# Antibody Fv designs against UPF0122 protein NCTC13150_00951 from Urinicoccus

Target sequence: MLERTVEIALLLDSYENLLHERTRQVLKEYFSYDLSLNEIAERHSISKQAVSDQVKRGEEKLHSFEEALGLVGKKLAHGRAIQEALLQIEKFEREKNLESLSKAKELLKEVSDGL

Starting Fv, numbered sequentially along each chain: VH: DVQLQESGPSLVKPSQTLSLTCSVTGDSEGMLLWSWIRKFPGNRLEYMGFVSVNGRIHYNPSLKSRISITRDTSKNQYYLDLNSVTTEDTATYYCANQVDGYWGQGTLVTVSA VL: DIVLTQSPATLSVTPGNSVSLSCRASQSVSYHLHWYQQKSHESPRLLIKYADNLNSGIPSRFSGSGSGTDFTLSINSVETEDFGMYFCQQSYIQPKTFGGGTKLEIK

Backbone model:
Amino acid sequence: MLERTVEIALLLDSYENLLHERTRQVLKEYFSYDLSLNEIAERHSISKQAVSDQVKRGEEKLHSFEEALGLVGKKLAHGRAIQEALLQIEKFEREKNLESLSKAKELLKEVSDGL
Amino acid sequence: DVQLQESGPSLVKPSQTLSLTCSVTGDSEGMLLWSWIRKFPGNRLEYMGFVSVNGRIHYNPSLKSRISITRDTSKNQYYLDLNSVTTEDTATYYCANQVDGYWGQGTLVTVSA
Amino acid sequence: DIVLTQSPATLSVTPGNSVSLSCRASQSVSYHLHWYQQKSHESPRLLIKYADNLNSGIPSRFSGSGSGTDFTLSINSVETEDFGMYFCQQSYIQPKTFGGGTKLEIK
Repeated sequence: MLERTVEIALLLDSYENLLHERTRQVLKEYFSYDLSLNEIAERHSISKQAVSDQVKRGEEKLHSFEEALGLVGKKLAHGRAIQEALLQIEKFEREKNLESLSKAKELLKEVSDGL
Repeated sequence: DVQLQESGPSLVKPSQTLSLTCSVTGDSEGMLLWSWIRKFPGNRLEYMGFVSVNGRIHYNPSLKSRISITRDTSKNQYYLDLNSVTTEDTATYYCANQVDGYWGQGTLVTVSA
Repeated sequence: DIVLTQSPATLSVTPGNSVSLSCRASQSVSYHLHWYQQKSHESPRLLIKYADNLNSGIPSRFSGSGSGTDFTLSINSVETEDFGMYFCQQSYIQPKTFGGGTKLEIK
């Protein structure tokens, strides 16, 4: 389970360019630069409530992009598969277990096919 | 505003394929994902699957070999095919964009001999 | 599949009083929990997105809270138009699943 802040950061990394400029700025200020709602409100000359609403709507848009496109989920799955493949290769180097090498190849094949 | 409307037969015989169409009208440019959901007698809701704007598809594993969801972007239509139906498939079928909270009115499909 | 358990199954309330509806997930769904209302012969109506985000056009007497496995929908000062079925739905892990519903009825 990802923490909300980490999840939103990953979504922004993949989808920030699909957001309108103001929404992108407000989300990055809030989630990446740790500005308070008040500080963001002052920067953009809008109310604290308007910033809160923009943050909520921006998060909803990021989730809708991920539900439809799945890029973050795919990136995380590929990362886990690569990490496991490396562990299996290290195990093969220590133990000379051909099953570990086979498993590593299988994992890398799955990543390659999913690109 | 966006409107979704389900259409198709209200009665299907066992072992046949249930085929439904979802027609989308209005300003749908921001919508990225189209779902089929059904409601059984007794108020149980089941998410059937979706198709996204770039063709990504997901089906509920309980339906996996029987279900097909497709789209015709030129007509702004989305289709549900459910093969080999039984009386247990009797339900009200909805198309929806759940992200934005848009649902069709639903269409009751009865499966009986 | 993630099982969502809603309680109570039926809740009787006099208009003007406040109520809370419970949804519990069999495993964590983080904050990816949504609430719907469905009145007789109508389509589901989205009330709350992502645990606590009020959907556009929904009265402020509705609110949501919770995270992980335990979620609550609250209705302050129930109005006669609020009677009907309420469902929770998770979107964290495929397949998406719905709760069994809570019927809100007049006392």

All structures and binding outcomes described here were computed, not measured.

## CDR-H1, CDR-H2 and CDR-L1

Upon heavy-chain L32W and R56T with light-chain S30K, the complex was predicted to form less readily. The tryptophan gained target L18 and L69 but left S64, while the short threonine lost the arginine's hydrogen bond to the target E67 backbone. The lysine gave up packing against target M1. These losses may have outweighed the new contacts, and the starting Fv was kept.

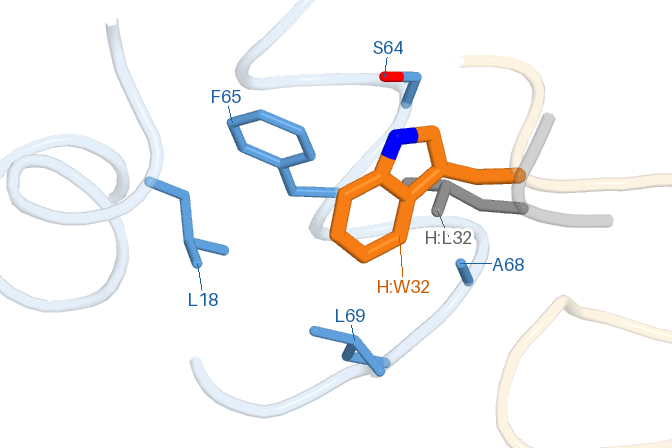
Heavy-chain L32W near target L18, S64, F65, A68 and L69, with the old side chain gray, the new one orange and target residues blue. The close-ups each come from a single predicted structure, whose polar contacts are dashed; the text goes by what most predictions agree on, which may be fewer bonds.

With light-chain Y31L, the design likely ranked far below the starting Fv as a binder. The tyrosine had packed against target R4 and H63 and hydrogen-bonded to H63. Leucine has neither ring nor hydroxyl, which may explain why no reliable binding geometry emerged.

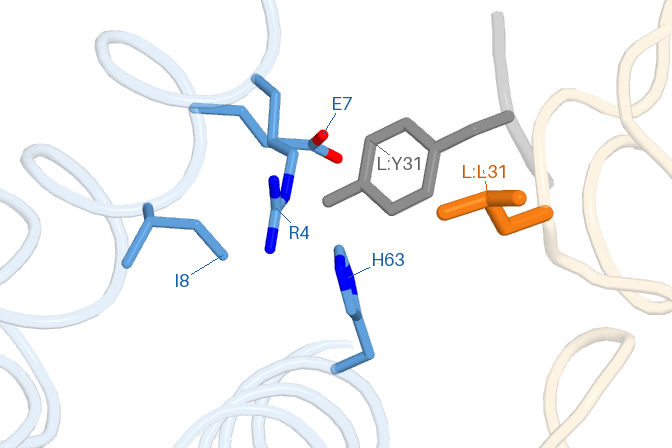
Light-chain Y31L near target R4, E7, I8 and H63.

For light-chain H32Y, the computed verdict was a large loss. The histidine had hydrogen-bonded to target E7, and the variant could not be placed with confidence. A bulkier ring may have fitted poorly beside that carboxylate.

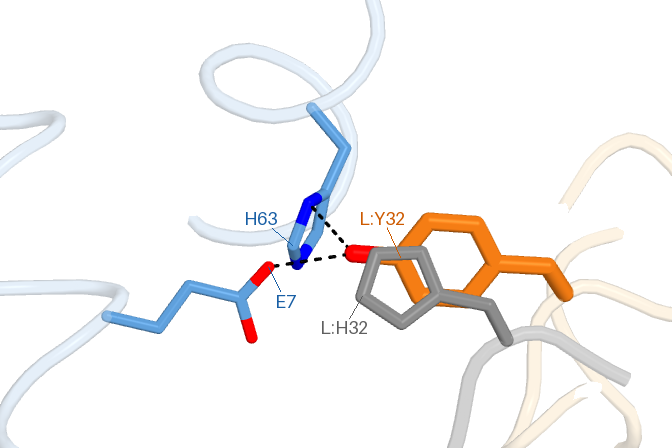
Light-chain H32Y near target E7 and H63.

Heavy-chain L33Y, N54I and R56F with light-chain Y31L probably cost much affinity, according to the prediction. The original heavy-chain residues had covered target E67 to L69, but the new arrangement was uncertain. Light-chain Y31L had been very damaging alone, so the other replacements could not be judged.

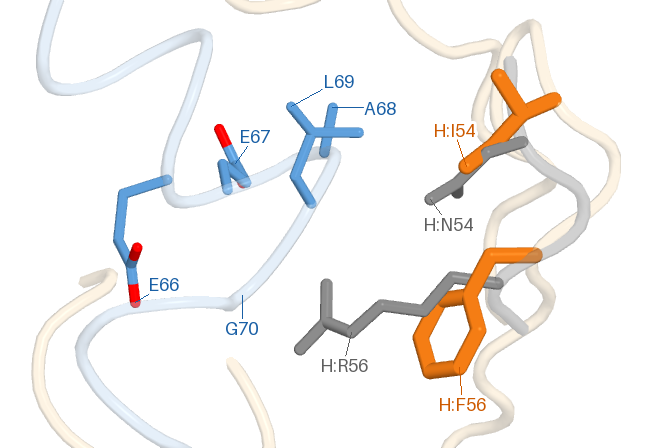
Heavy-chain R56F and N54I, laid onto the earlier pose, near target E66 to G70.

## CDR-H3, CDR-H1 and CDR-L2

Upon heavy-chain V99S, the modelled complex formed more readily. The valine had rested against target S64, whereas the serine hydrogen-bonded to target E67, suggesting that a small hydroxyl suited this acidic neighbor. Elsewhere, light-chain D52 gained a salt bridge with target R4, and light-chain N53 lost its hydrogen bond to target E60. This became the best design so far, on which the next was built.

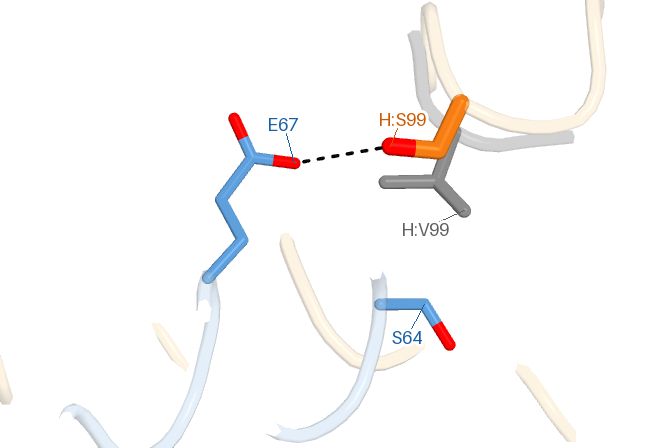
Heavy-chain V99S near target S64 and E67.

With heavy-chain L33Q and light-chain A51T and N53H, the design was predicted to rank above the best design so far. The glutamine kept the leucine's packing on target E67 and added a hydrogen bond. The asparagine had packed only against target K56, while the histidine also reached E59 and E60 and hydrogen-bonded to E60. Light-chain position 51 made no lasting contact either way. Better pairing with the glutamates plausibly helped, although the new bonds from heavy-chain S99 and light-chain D52 disappeared. All three replacements were carried forward.

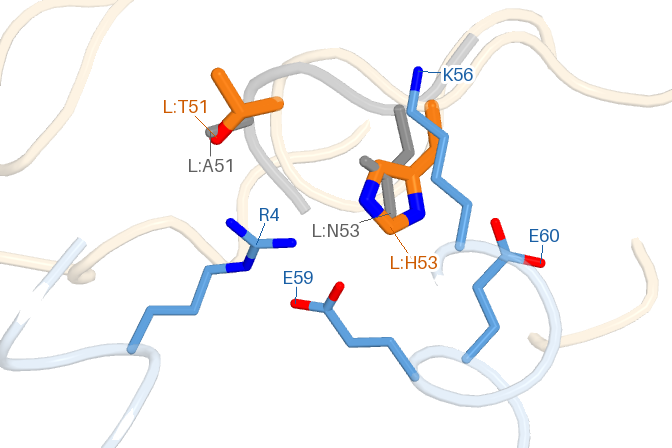
Light-chain N53H and A51T near target R4, K56, E59 and E60.

Heavy-chain L32R with light-chain D52W and H53D gave a large predicted loss. No dependable pose was found. The arginine brought charge to a position facing nonpolar target F65 and A68, and the aspartate put an acid where histidine had met target E59 and E60. Either could have been unfavorable.

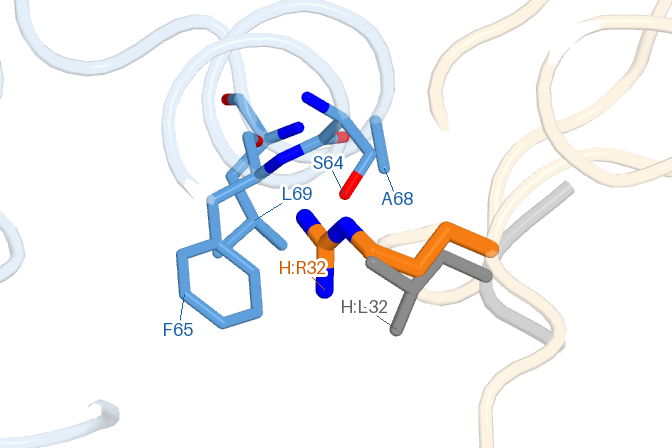
Heavy-chain L32R, laid onto the earlier pose, near target S64, F65, A68 and L69.

For heavy-chain L32V and S99T with light-chain Y50M and D52S, the expected result was much weaker affinity. The valine no longer reached target S64, though the threonine packed there. The methionine kept target H63 but lost E60, and heavy-chain Q33 lost its hydrogen bond to target E67. Light-chain Q94 bonded to that glutamate instead, apparently without compensating.

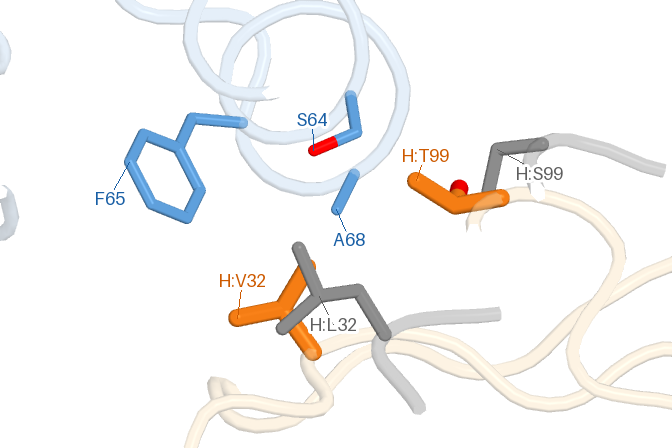
Heavy-chain L32V and S99T near target S64, F65 and A68.

## Light-chain position 31 and the heavy-chain loops

Upon heavy-chain L32M, F50N and N54I with light-chain Y31R, the complex was predicted to form far less readily. Its geometry was unresolved. The arginine replaced a ring that had packed against target R4, so like charges may have clashed, but the heavy-chain changes facing target F65 to L69 could also have contributed.

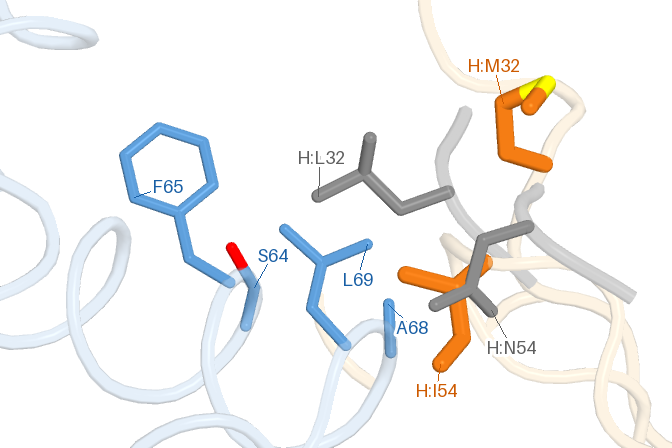
Heavy-chain N54I and L32M, laid onto the earlier pose, near target S64, F65, A68 and L69.

With heavy-chain Q33K and R56K and light-chain S30G and Y31L, the computed binding fell far below that of the best design so far. No trustworthy pose resulted. Lysine offers fewer bonding geometries than the arginine that had held the backbone of target E67 and A68, but light-chain Y31L could have sufficed to explain the drop.

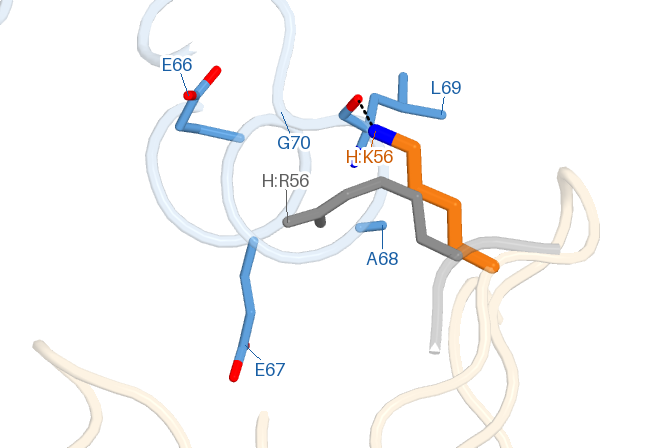
Heavy-chain R56K near target E66 to G70.

The modelled verdict on light-chain Y31F was a loss. The ring still packed against target H63, but the hydrogen bond to it and the contact with target R4 were gone, and the pose shifted. Since only the hydroxyl had been removed, it probably helped to position the Fv. The milder penalty than with leucine suggested that the ring also mattered.

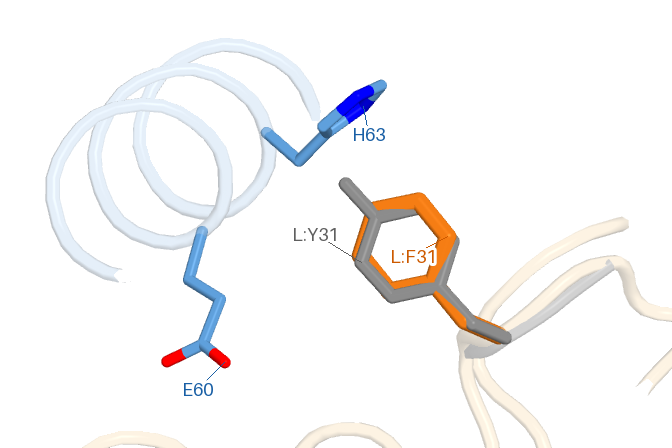
Light-chain Y31F near target E60 and H63, with the old binder laid onto the new pose.

Heavy-chain F50L with light-chain S30T and Y31Q probably weakened affinity greatly in the model. The glutamine hydrogen-bonded to target E7 but lost the tyrosine's contacts with R4 and H63. The other two positions had only grazed the target, so polarity alone seemed a poor substitute for tyrosine.

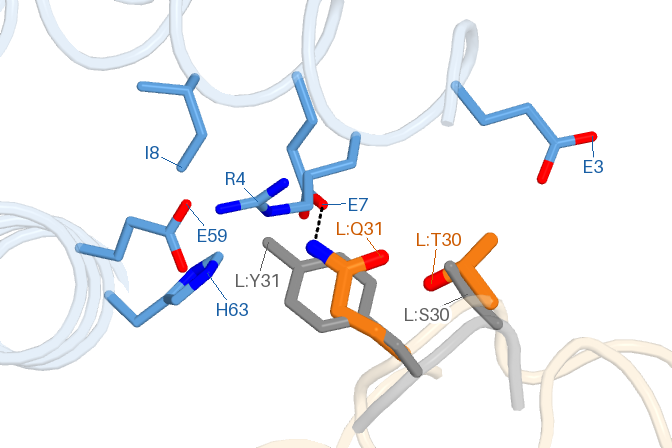
Light-chain Y31Q and S30T near target E3, R4, E7, I8, E59 and H63.

Upon heavy-chain R56W with light-chain Y31K and S91L, predicted complex formation was much poorer. The variant had no credible placement. It removed both the arginine that bonded to the target E67 and A68 backbone and the tyrosine that bonded to target H63, and their effects could not be separated.

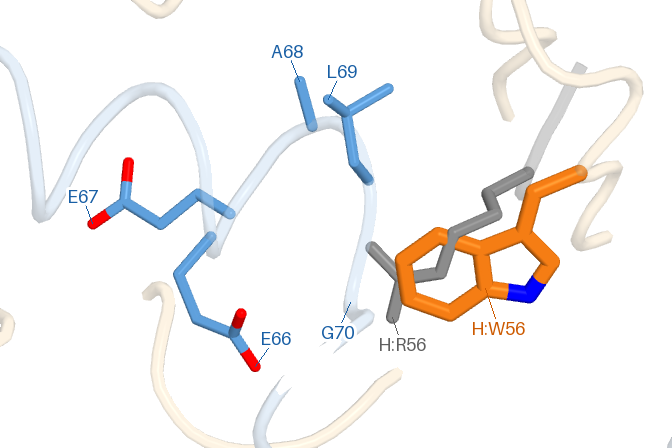
Heavy-chain R56W near target E66 to G70.

## Light-chain position 32 and CDR-L2

With heavy-chain F50V and light-chain H32M and D52E, the design was expected to bind far more weakly than the best design so far. The methionine packed against target H63 but gave up the histidine's hydrogen bond to target E7. The other positions had little contact before or after, pointing tentatively to a need for a polar partner at that glutamate.

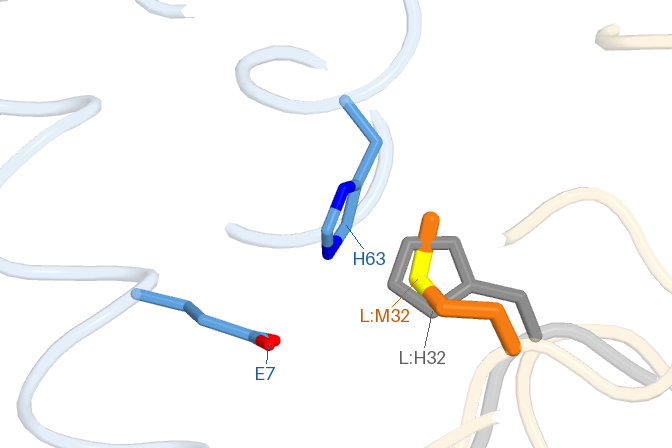
Light-chain H32M near target E7 and H63.

Light-chain H32V, Y50F and H53K produced a large computed loss. The pose was too uncertain to interpret. Valine could not supply the hydrogen bond to target E7, and the other replacements altered both rings that had packed against target E60.

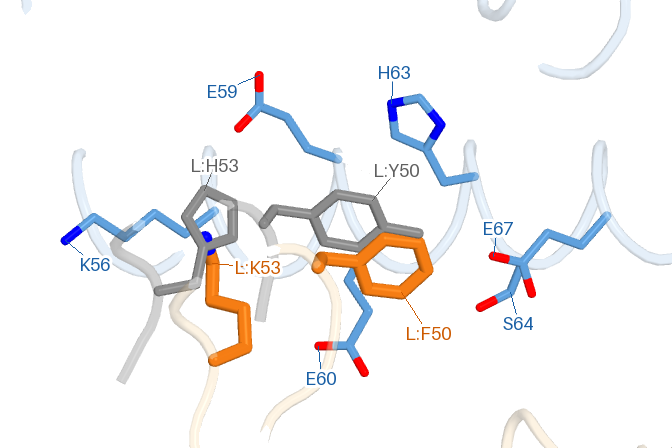
Light-chain H53K and Y50F near target K56, E59, E60, H63, S64 and E67.

Heavy-chain H58G and Q98L with light-chain H32K and Y92G probably raised affinity, according to the prediction. The lysine turned the hydrogen bond with target E7 into a salt bridge, and light-chain Y31 gained a hydrogen bond to the same glutamate. Heavy-chain Q33 moved from the side chain of target E67 to its backbone. The other three replacements made little or no contact, so charge pairing was a plausible cause, though it was not isolated. All four were carried forward.

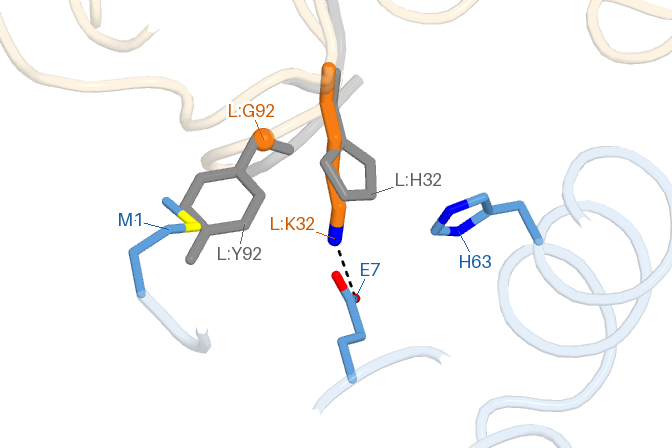
Light-chain H32K and Y92G near target M1, E7 and H63.

Upon heavy-chain F50G with light-chain Y31F, D52R and K96S, the modelled complex formed far less readily. The phenylalanine lost the tyrosine's hydrogen bonds to target E7 and H63, the serine lost the salt bridge with target E67, and the arginine sat close to the like charge of target K56. The pose shifted, and these penalties probably accumulated.

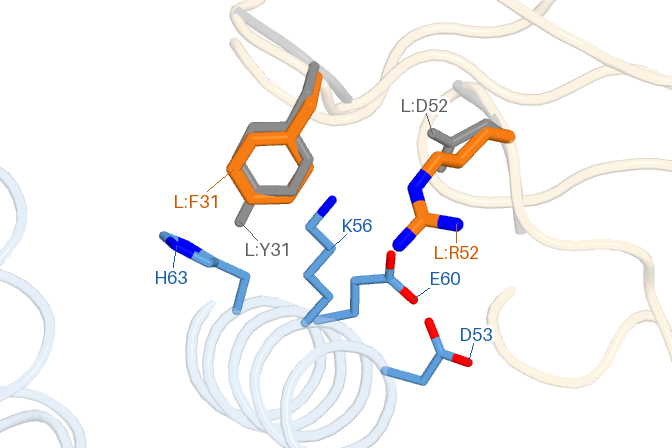
Light-chain Y31F and D52R near target D53, K56, E60 and H63, with the old binder laid onto the new pose.

With light-chain H53M, predicted binding ranked below that of the best design so far. The methionine still packed against target E59 and E60 but lost the K56 contact and the hydrogen bond to E60. Light-chain Y50 also lost contact with target E60. A polar ring thus appeared to suit this charged surface better than a nonpolar chain.

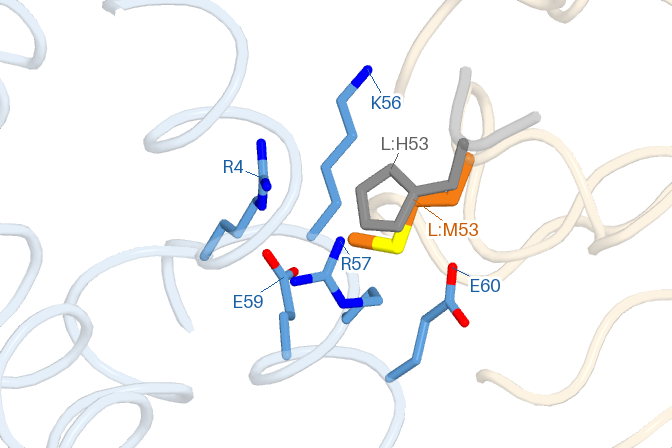
Light-chain H53M near target R4, K56, R57, E59 and E60.

## The complete interface

The best design overall carried heavy-chain L33Q, H58G, Q98L and V99S with light-chain H32K, A51T, N53H and Y92G. It had a confidently modelled interface and was predicted to bind far better than the starting Fv.

Final sequence: VH: DVQLQESGPSLVKPSQTLSLTCSVTGDSEGMLQWSWIRKFPGNRLEYMGFVSVNGRIGYNPSLKSRISITRDTSKNQYYLDLNSVTTEDTATYYCANLSDGYWGQGTLVTVSA VL: DIVLTQSPATLSVTPGNSVSLSCRASQSVSYKLHWYQQKSHESPRLLIKYTDHLNSGIPSRFSGSGSGTDFTLSINSVETEDFGMYFCQQSGIQPKTFGGGTKLEIK

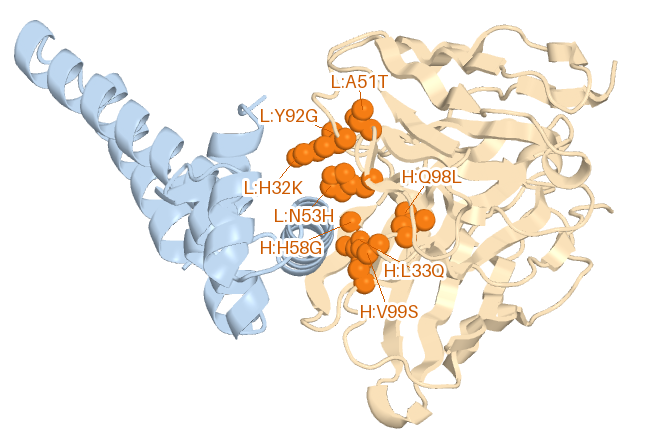
The final complex, with the target pale blue, the binder pale orange and side chains that differ from the start as orange spheres.

The predictions favored hydrogen-bond donors and positive charges facing the target's glutamates. Target E7 was paired with light-chain K32, target E60 with light-chain K49 and H53, and target E67 with light-chain K96. A small polar residue was preferred to valine at heavy-chain position 99. Light-chain Y31 appeared to need both its ring and its hydroxyl at target R4, E7 and H63, and every design that replaced it fared worse. Light-chain Y50 added packing against target E60 and H63.

In the heavy chain, the favored designs kept a medium-sized nonpolar residue, L32, against target F65 and A68, while Q33, S52 and R56 bonded to the backbone of target E67 and A68. These preferences were less certain because those positions were never varied alone.

The predictions argued against tyrosine at light-chain position 32 and methionine at position 53. More tentatively, they disfavored nonpolar residues facing target E7, an acid facing E59 and E60, a positive charge at light-chain position 52 beside target K56, and removal of the salt bridge to target E67.